Our starting design was a nanobody of 119 residues, modelled against a WYL domain-containing protein from Siminovitchia, possibly just one domain of it. Every structure and outcome here came from a prediction model's picture of the interface, and none was measured in a laboratory.

The target: MKQVFERAAMSKGNVEIIYMSSNRQFTKRIIKVLSISNTVIQAYCYQKHSFRTFKIENVLSASPVPSIKSGSLR

The starting nanobody: QVKLQESGGGLVQPGGSLRLSCASSVPIFRTAAVGWYRQAPGKQRELVAGIISSGDTYYADSVKGRFTISRDDAKNTVFLQMNSLTTEDTAVYYCNANVVRGGGVYDYWGQGTQVTVSS

This is the structural model for those sequences.
Amino acid sequence: MKQVFERAAMSKGNVEIIYMSSNRQFTKRIIKVLSISNTVIQAYCYQKHSFRTFKIENVLSASPVPSIKSGSLR
Amino acid sequence: QVKLQESGGGLVQPGGSLRLSCASSVPIFRTAAVGWYRQAPGKQRELVAGIISSGDTYYADSVKGRFTISRDDAKNTVFLQMNSLTTEDTAVYYCNANVVRGGGVYDYWGQGTQVTVSS
Repeated sequence: MKQVFERAAMSKGNVEIIYMSSNRQFTKRIIKVLSISNTVIQAYCYQKHSFRTFKIENVLSASPVPSIKSGSLR
Repeated sequence: QVKLQESGGGLVQPGGSLRLSCASSVPIFRTAAVGWYRQAPGKQRELVAGIISSGDTYYADSVKGRFTISRDDAKNTVFLQMNSLTTEDTAVYYCNANVVRGGGVYDYWGQGTQVTVSS
């Protein structure tokens, strides 16, 4: 799973995730991965239109996705 | 208790410059994804610029080349330098920090500072 995020960070690619939020609900997010550490991902979340920090332990699935028009980042 | 306070907004003529500051009551910016957002009347809040924990920066296309985000960890402050302002930049500007603390992820917003570009 981390390899998907590591590749996306290098290519500035998008990833679709199923994420368990703090209220214990599963959400589908499309994110542009900006950085990854051992415990967190920092990304732009297209659903929230904002930078978000995701705990890797709460990511249930991750799949690369085709590019989304992302004119808000350079 | 983390509090974010924006300052530096005001009235400025087109082509002018402003520098916004976002000060934190607690040193959080080294581990935060920090963004400046703006909201004009009747519009949705939009991302303007961001800086992540590594120090890497990101900009909306509409402000690219005109705005610069920076971070001063010693002052617990993030800045937005805004140059070559146009009337389309008129909005309330908000600072946001999304940060890992104590095993959780926390989202902090300032109250906003008004920027008005008018001739």

Numbering runs sequentially along each chain, without an antibody scheme. The nanobody sat mainly on the target's strands. Its framework Tyr37 and Leu47 covered target Tyr44, Ser50 and Phe51. In CDR2, Ile52 and Tyr58 rested on target Leu34, while Ser53 hydrogen-bonded to target Gln42 and Tyr59 to the backbone of target Arg74. CDR3 met target Arg52, Thr53 and Lys55. All the substitutions were made in the nanobody.

## Round 1: position 52

We begin in CDR2 with I52A. Computed binding went up sharply, and this became the best design so far.

Ile52 had packed against target Leu34. Alanine kept that contact and added target Gln42. Binder Asp56 also settled onto Leu34, although binder Tyr58 left target Phe51. How could a smaller residue touch more? Perhaps the branched isoleucine had held the loop away, and a single methyl group let it sit closer.

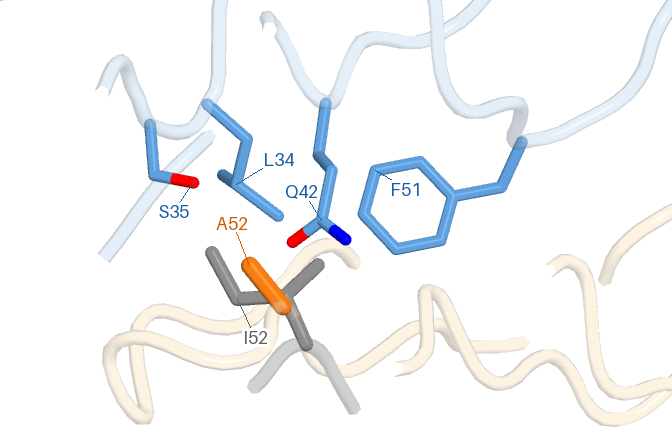
The I52A substitution beside target Leu34, Ser35, Gln42 and Phe51, with the old side chain gray, the new one orange and target residues blue. These views use one predicted model apiece and draw its polar contacts as dashes; only those that persist from model to model count as bonds in the text.

## Round 2: position 54

Next came S54V, also in CDR2. It was inferior by the score and was dropped.

Serine and valine both only grazed target Ser35, so the added hydrophobic surface bought no packing. Meanwhile, binder Thr31 lost its backbone hydrogen bond to target Gln42. A small polar residue may simply have suited this polar edge better.

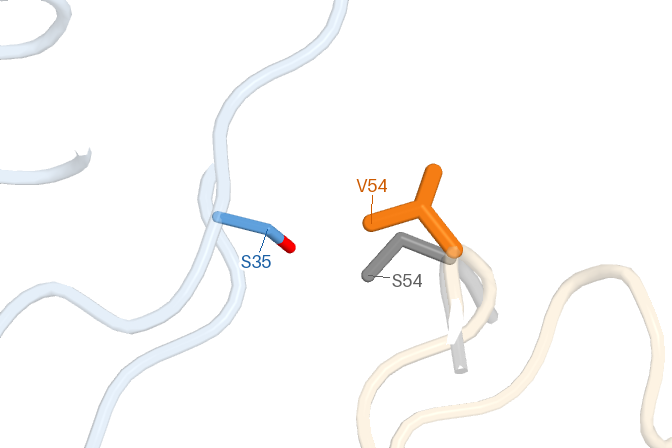
Position 54 with S54V, next to target Ser35.

## Round 3: positions 52 and 98

A52T in CDR2 was paired with N98D in CDR3. Computed binding fell steeply, and neither was kept.

Threonine touched more than alanine had, adding target Ser35 and Phe51, but binder Asp56 came off target Leu34. Asn98 had packed on target Arg52 and made several hydrogen bonds to target Thr53; aspartate retained only the bond to that residue's backbone. Renewed crowding at 52 was plausible, but this round could not separate the two substitutions.

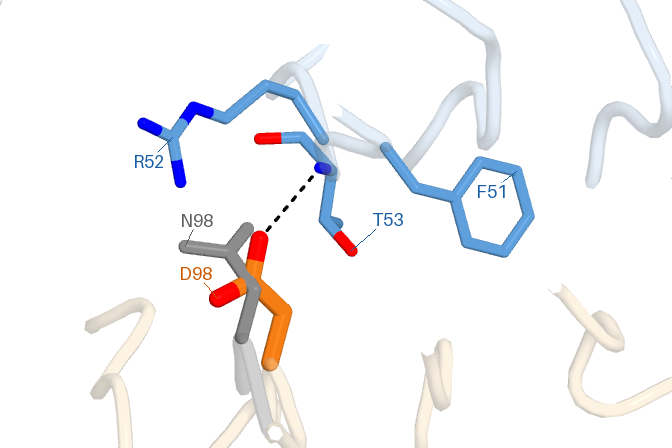
N98D with target Phe51, Arg52 and Thr53.

## Round 4: position 57

With T57E in CDR2, computed binding held about level, so Thr57 stayed.

Both side chains merely brushed target Leu34. The new negative charge found no partner, which suggested that this side chain contributed little to the interface.

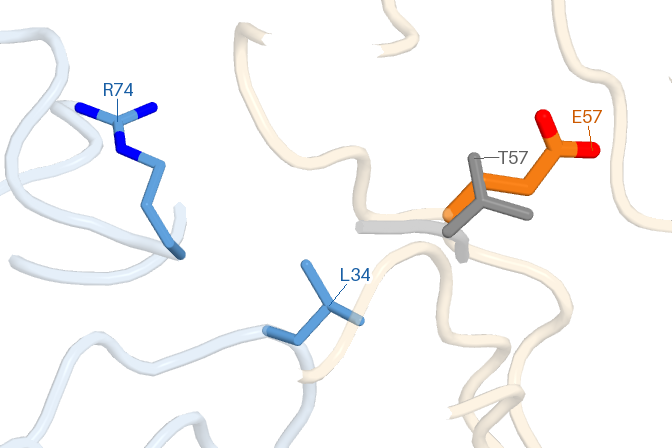
T57E shown with target Leu34 and Arg74.

## Round 5: positions 34 and 98

This round combined V34Y in CDR1 with N98L. The result was far inferior by the score and was discarded.

The model could no longer place the nanobody with confidence, leaving no new contacts to interpret. Binder Val34 had only skimmed target Phe51, and a tyrosine ring may not have fitted. Leucine, for its part, could not replace the side-chain hydrogen bonds from Asn98 to target Thr53. Either substitution could have been responsible.

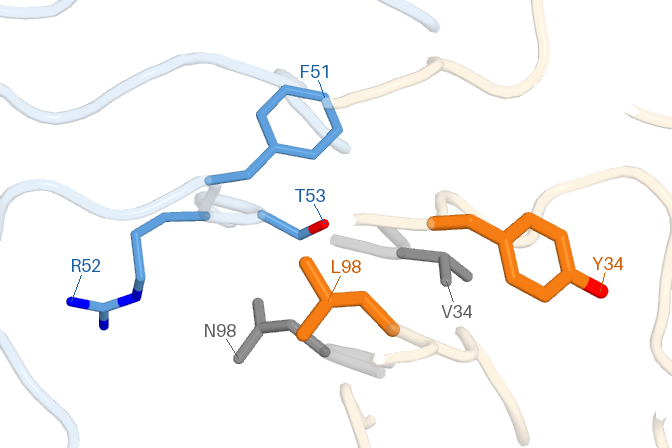
V34Y and N98L alongside target Phe51, Arg52 and Thr53.

## Round 6: positions 100 and 103

Two CDR3 substitutions, V100L and G103R, came together. They proved superior by the score, and both entered the best design so far.

Val100 had hardly reached target Val40 and Thr53. The longer leucine packed on target Val40 and Lys55, whose hydrocarbon stem can serve as a nonpolar surface. Arg103 kept glycine's backbone hydrogen bond to Lys55. Binder Val105 gained packing on Thr53, while binder Asp107 lost its salt bridge to target Arg52. Leucine's reach was an attractive explanation, but the credit belonged to the pair.

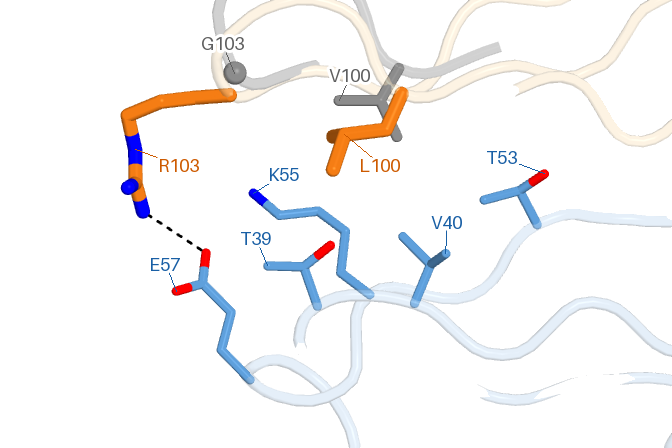
V100L and G103R among target Thr39, Val40, Thr53, Lys55 and Glu57.

## Round 7: positions 56 and 100

D56T in CDR2, together with L100P, sent computed binding down. The pair was set aside.

Asp56 by now lay only lightly against target Leu34 and Ser35, whereas threonine packed on Leu34. Proline kept target Val40 but exchanged Lys55 for Thr53. Binder Gly102 gained a backbone hydrogen bond to Lys55, and the Asp107 salt bridge returned. Those gains hardly explained a decline, though proline might have constrained CDR3 awkwardly.

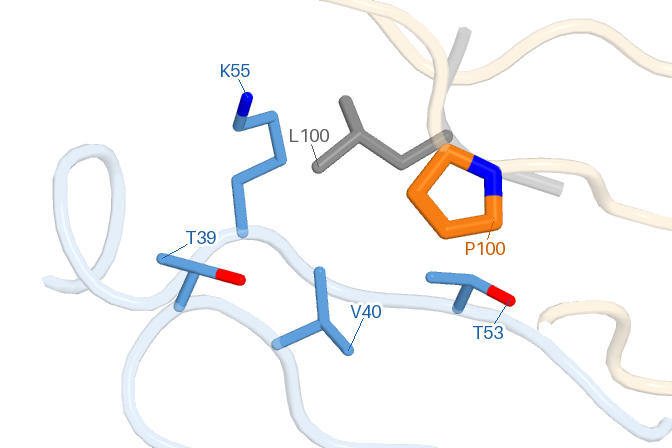
L100P near target Thr39, Val40, Thr53 and Lys55.

## Round 8: positions 56 and 100

The same positions then received D56L and L100R. By the score, this design was greatly inferior, and it went no further.

Leu56 packed on target Leu34. Arg100 hydrogen-bonded to target Thr39 and still lay against Lys55, but it gave up Val40 and brought two positive charges together. Binder Tyr58 lost target Tyr44, while binder Ser54 bonded to target Ser35 and the Asp107 salt bridge reformed. Repulsion and lost hydrophobic packing were plausible costs, although position 56 may have contributed too.

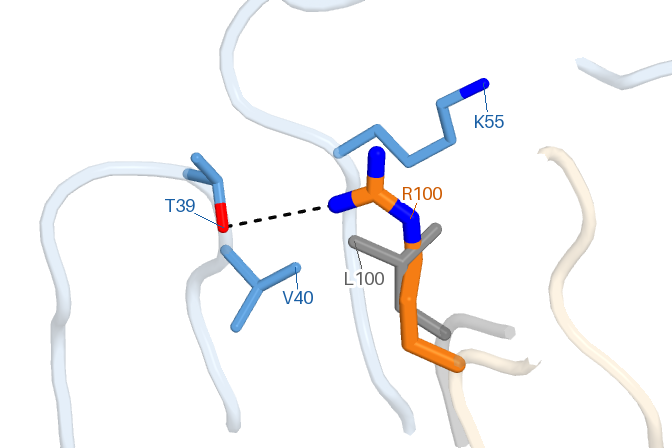
L100R with target Thr39, Val40 and Lys55.

## Round 9: positions 32 and 53

Histidines arrived in CDR1 and CDR2 through A32H and S53H. A large drop in computed binding followed, and both were rejected.

His32, like alanine, scarcely met target Gln42. His53 packed on Gln42 and kept the backbone hydrogen bond, but lost the one from serine's hydroxyl. Binder Thr31 and Asn98 each lost a backbone hydrogen bond, and binder Ala52 shifted from target Leu34 to Gln42. New bonds from binder Ser54 and Asp107 evidently did not compensate. Two rings may have been too much around Gln42.

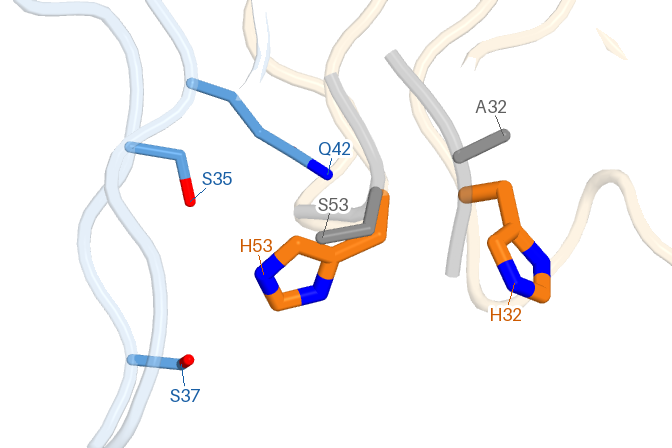
A32H and S53H around target Ser35, Ser37 and Gln42.

## Round 10: position 33

A33E, alone in CDR1, was far inferior by the score. Ala33 was retained.

Alanine had nestled against target Gln42 and Phe51. Glutamate packed on target Lys32, Tyr44 and Phe51 and formed a salt bridge with Lys32, but the whole nanobody had adopted a different pose. Probably the original arrangement had no room for a long, charged side chain here.

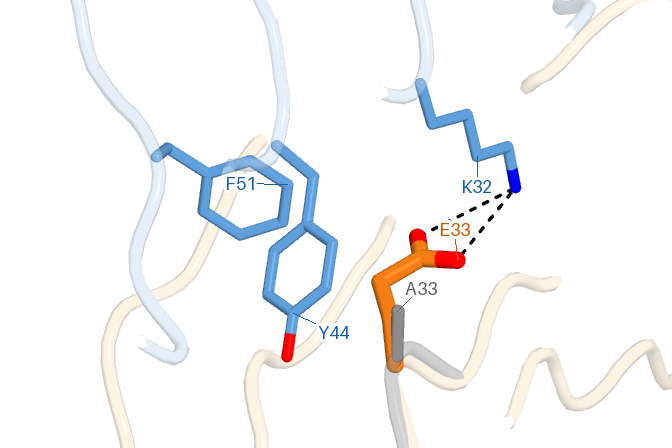
A33E with target Lys32, Tyr44 and Phe51, the old binder laid onto the new pose.

## Round 11: position 56

D56W was tried by itself. Computed binding went down a long way, so aspartate remained.

Tryptophan packed on target Leu34, which aspartate had only grazed, and the Asp107 salt bridge reappeared. However, binder Ala52 lost its own contact with Leu34. The large ring may have displaced a more useful neighbour, though that would not explain the earlier rounds at this position, where Ala52 lost no contact.

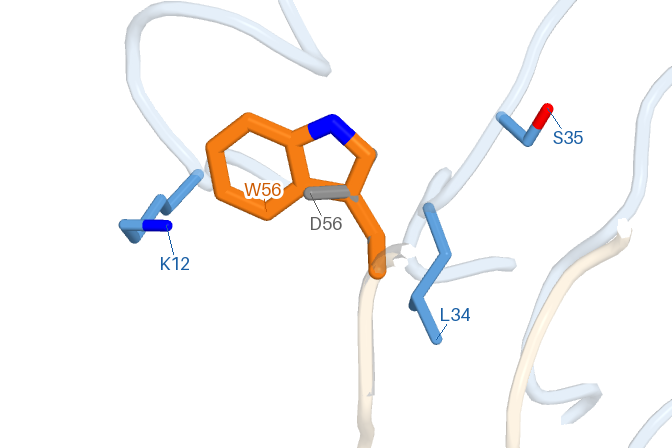
D56W beside target Lys12, Leu34 and Ser35.

## Round 12: position 58

Y58I, in CDR2, raised computed binding and was carried forward in the best design so far.

Tyrosine had lain on target Leu34 and Tyr44. Isoleucine kept Leu34, released Tyr44 and picked up target Lys32 and Leu73. Elsewhere, binder Ala33 packed on target Arg52, binder Thr57 made a backbone hydrogen bond to target Lys12, and binder Lys64 packed on target Arg74. A compact aliphatic side chain seemed to fit among the leucines and let the surrounding surfaces close in.

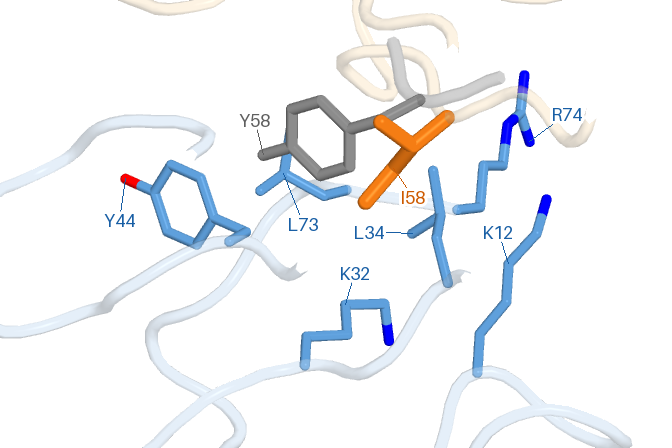
Y58I among target Lys12, Lys32, Leu34, Tyr44, Leu73 and Arg74.

## Round 13: position 59

Next door, Y59E was neither superior nor inferior by the score, and Tyr59 stayed.

Glutamate preserved the backbone-to-backbone hydrogen bond with target Arg74 and added a salt bridge to it. Why no gain? Possibly because charges on a flexible loop are already well served by water.

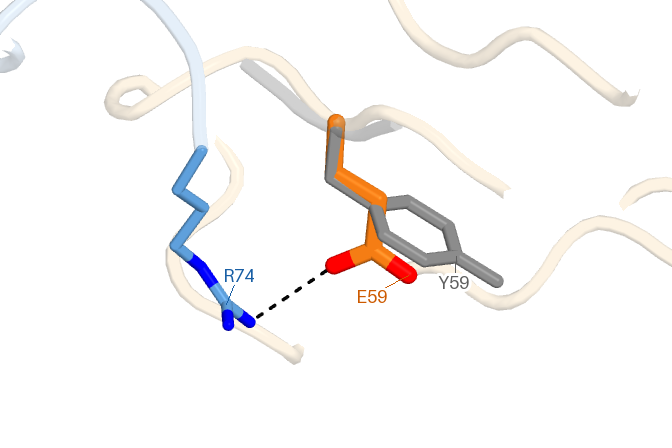
Y59E next to target Arg74.

## Round 14: position 57

T57K left computed binding essentially unchanged and was not adopted.

Lysine made the same hydrogen bond to target Lys12 as threonine, through the binder's backbone. Position 57 had now accepted either charge, consistent with a side chain that mattered little.

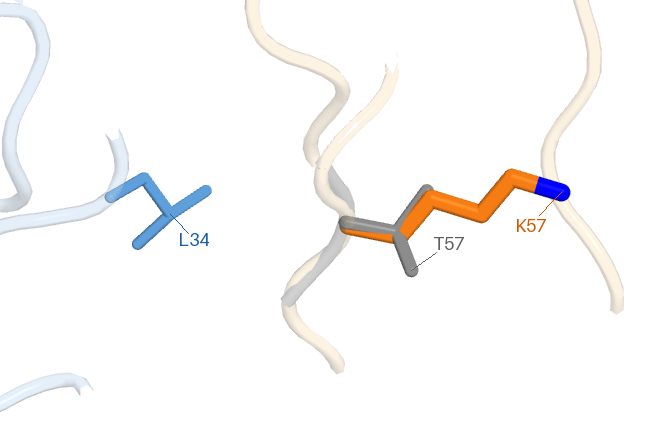
T57K shown with target Leu34.

## Round 15: positions 56 and 58

D56S was combined with the reversion I58Y. The combination was inferior by the score, so the best design so far stood.

Serine packed on target Leu34 and hydrogen-bonded to its backbone. Tyrosine returned to target Leu34 and Tyr44, abandoning Lys32 and Leu73. The contacts that binder Ala33, Thr57 and Lys64 had gained in round 12 all vanished. That mirror image pointed toward position 58, without clearing the serine.

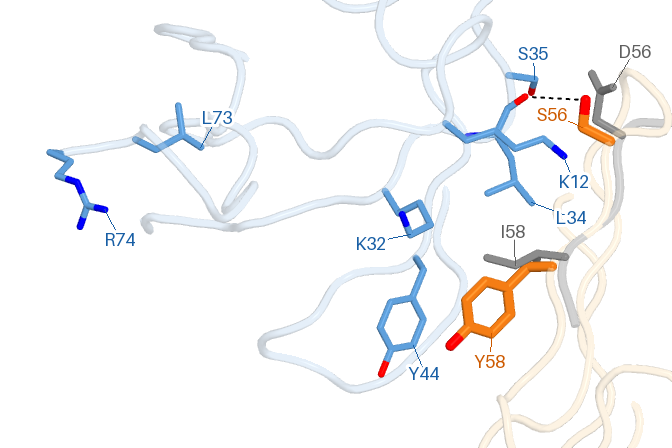
D56S and I58Y with target Lys12, Lys32, Leu34, Ser35, Tyr44, Leu73 and Arg74.

## Round 16: position 98

N98D returned, this time alone. Computed binding barely moved, and Asn98 was kept.

Aspartate preserved the packing on target Arg52 and the hydrogen bonds to target Thr53, adding a salt bridge with Arg52. This cast suspicion on A52T for the fall in round 3, although the surrounding design had changed since then.

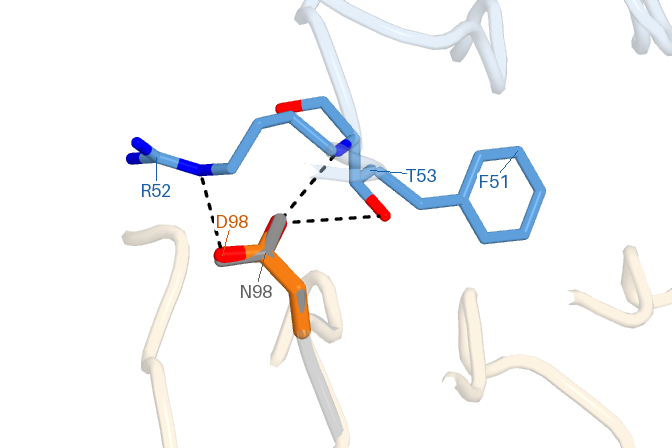
N98D against target Phe51, Arg52 and Thr53.

## The final design

The overall best came from round 12 and carried I52A, Y58I, V100L and G103R. It was far superior to the start by the score, with a confidently predicted interface.

Its sequence: QVKLQESGGGLVQPGGSLRLSCASSVPIFRTAAVGWYRQAPGKQRELVAGIASSGDTIYADSVKGRFTISRDDAKNTVFLQMNSLTTEDTAVYYCNANVLRGRGVYDYWGQGTQVTVSS

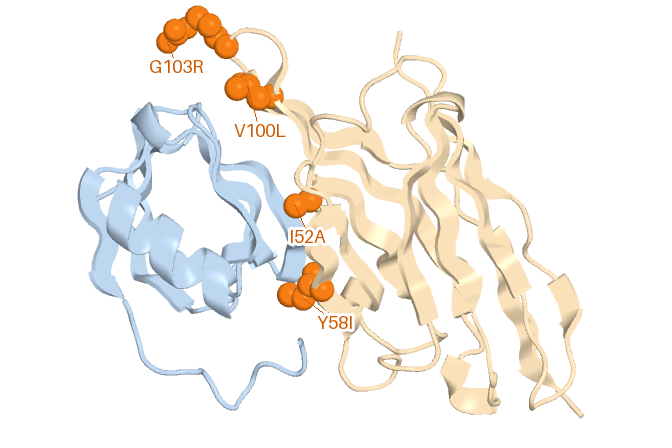
The whole final complex, with the target pale blue, the binder pale orange and the side chains that differ from the start as orange spheres.

So what did this target want? The predictions favored compact nonpolar side chains on its strands: alanine at binder 52 against target Leu34, alanine at 33 against Gln42 and Phe51, and isoleucine at 58 among Lys32, Leu34 and Leu73. They also favored leucine at 100, on target Val40 and Lys55, in company with arginine at 103. Framework Tyr37 and Leu47, never varied, covered the patch around target Phe51.

The polar anchors were binder Ser53 on target Gln42, and asparagine or aspartate at 98 on target Thr53. Binder 57 and 59 bonded through their backbones and tolerated the charges tried, while framework Asp61 held target Ser72 and Arg74.

The predictions argued against added bulk at binder 33 and 52 and against valine at 54. Less certainly, because they came in pairs, they disfavored rings at 32, 34 and 53, leucine at 98, and proline or arginine at 100. Every design that replaced Asp56 was inferior, though only tryptophan was tested alone. Above all, they favored fit over extra contacts, since no design that gained a salt bridge improved computed binding.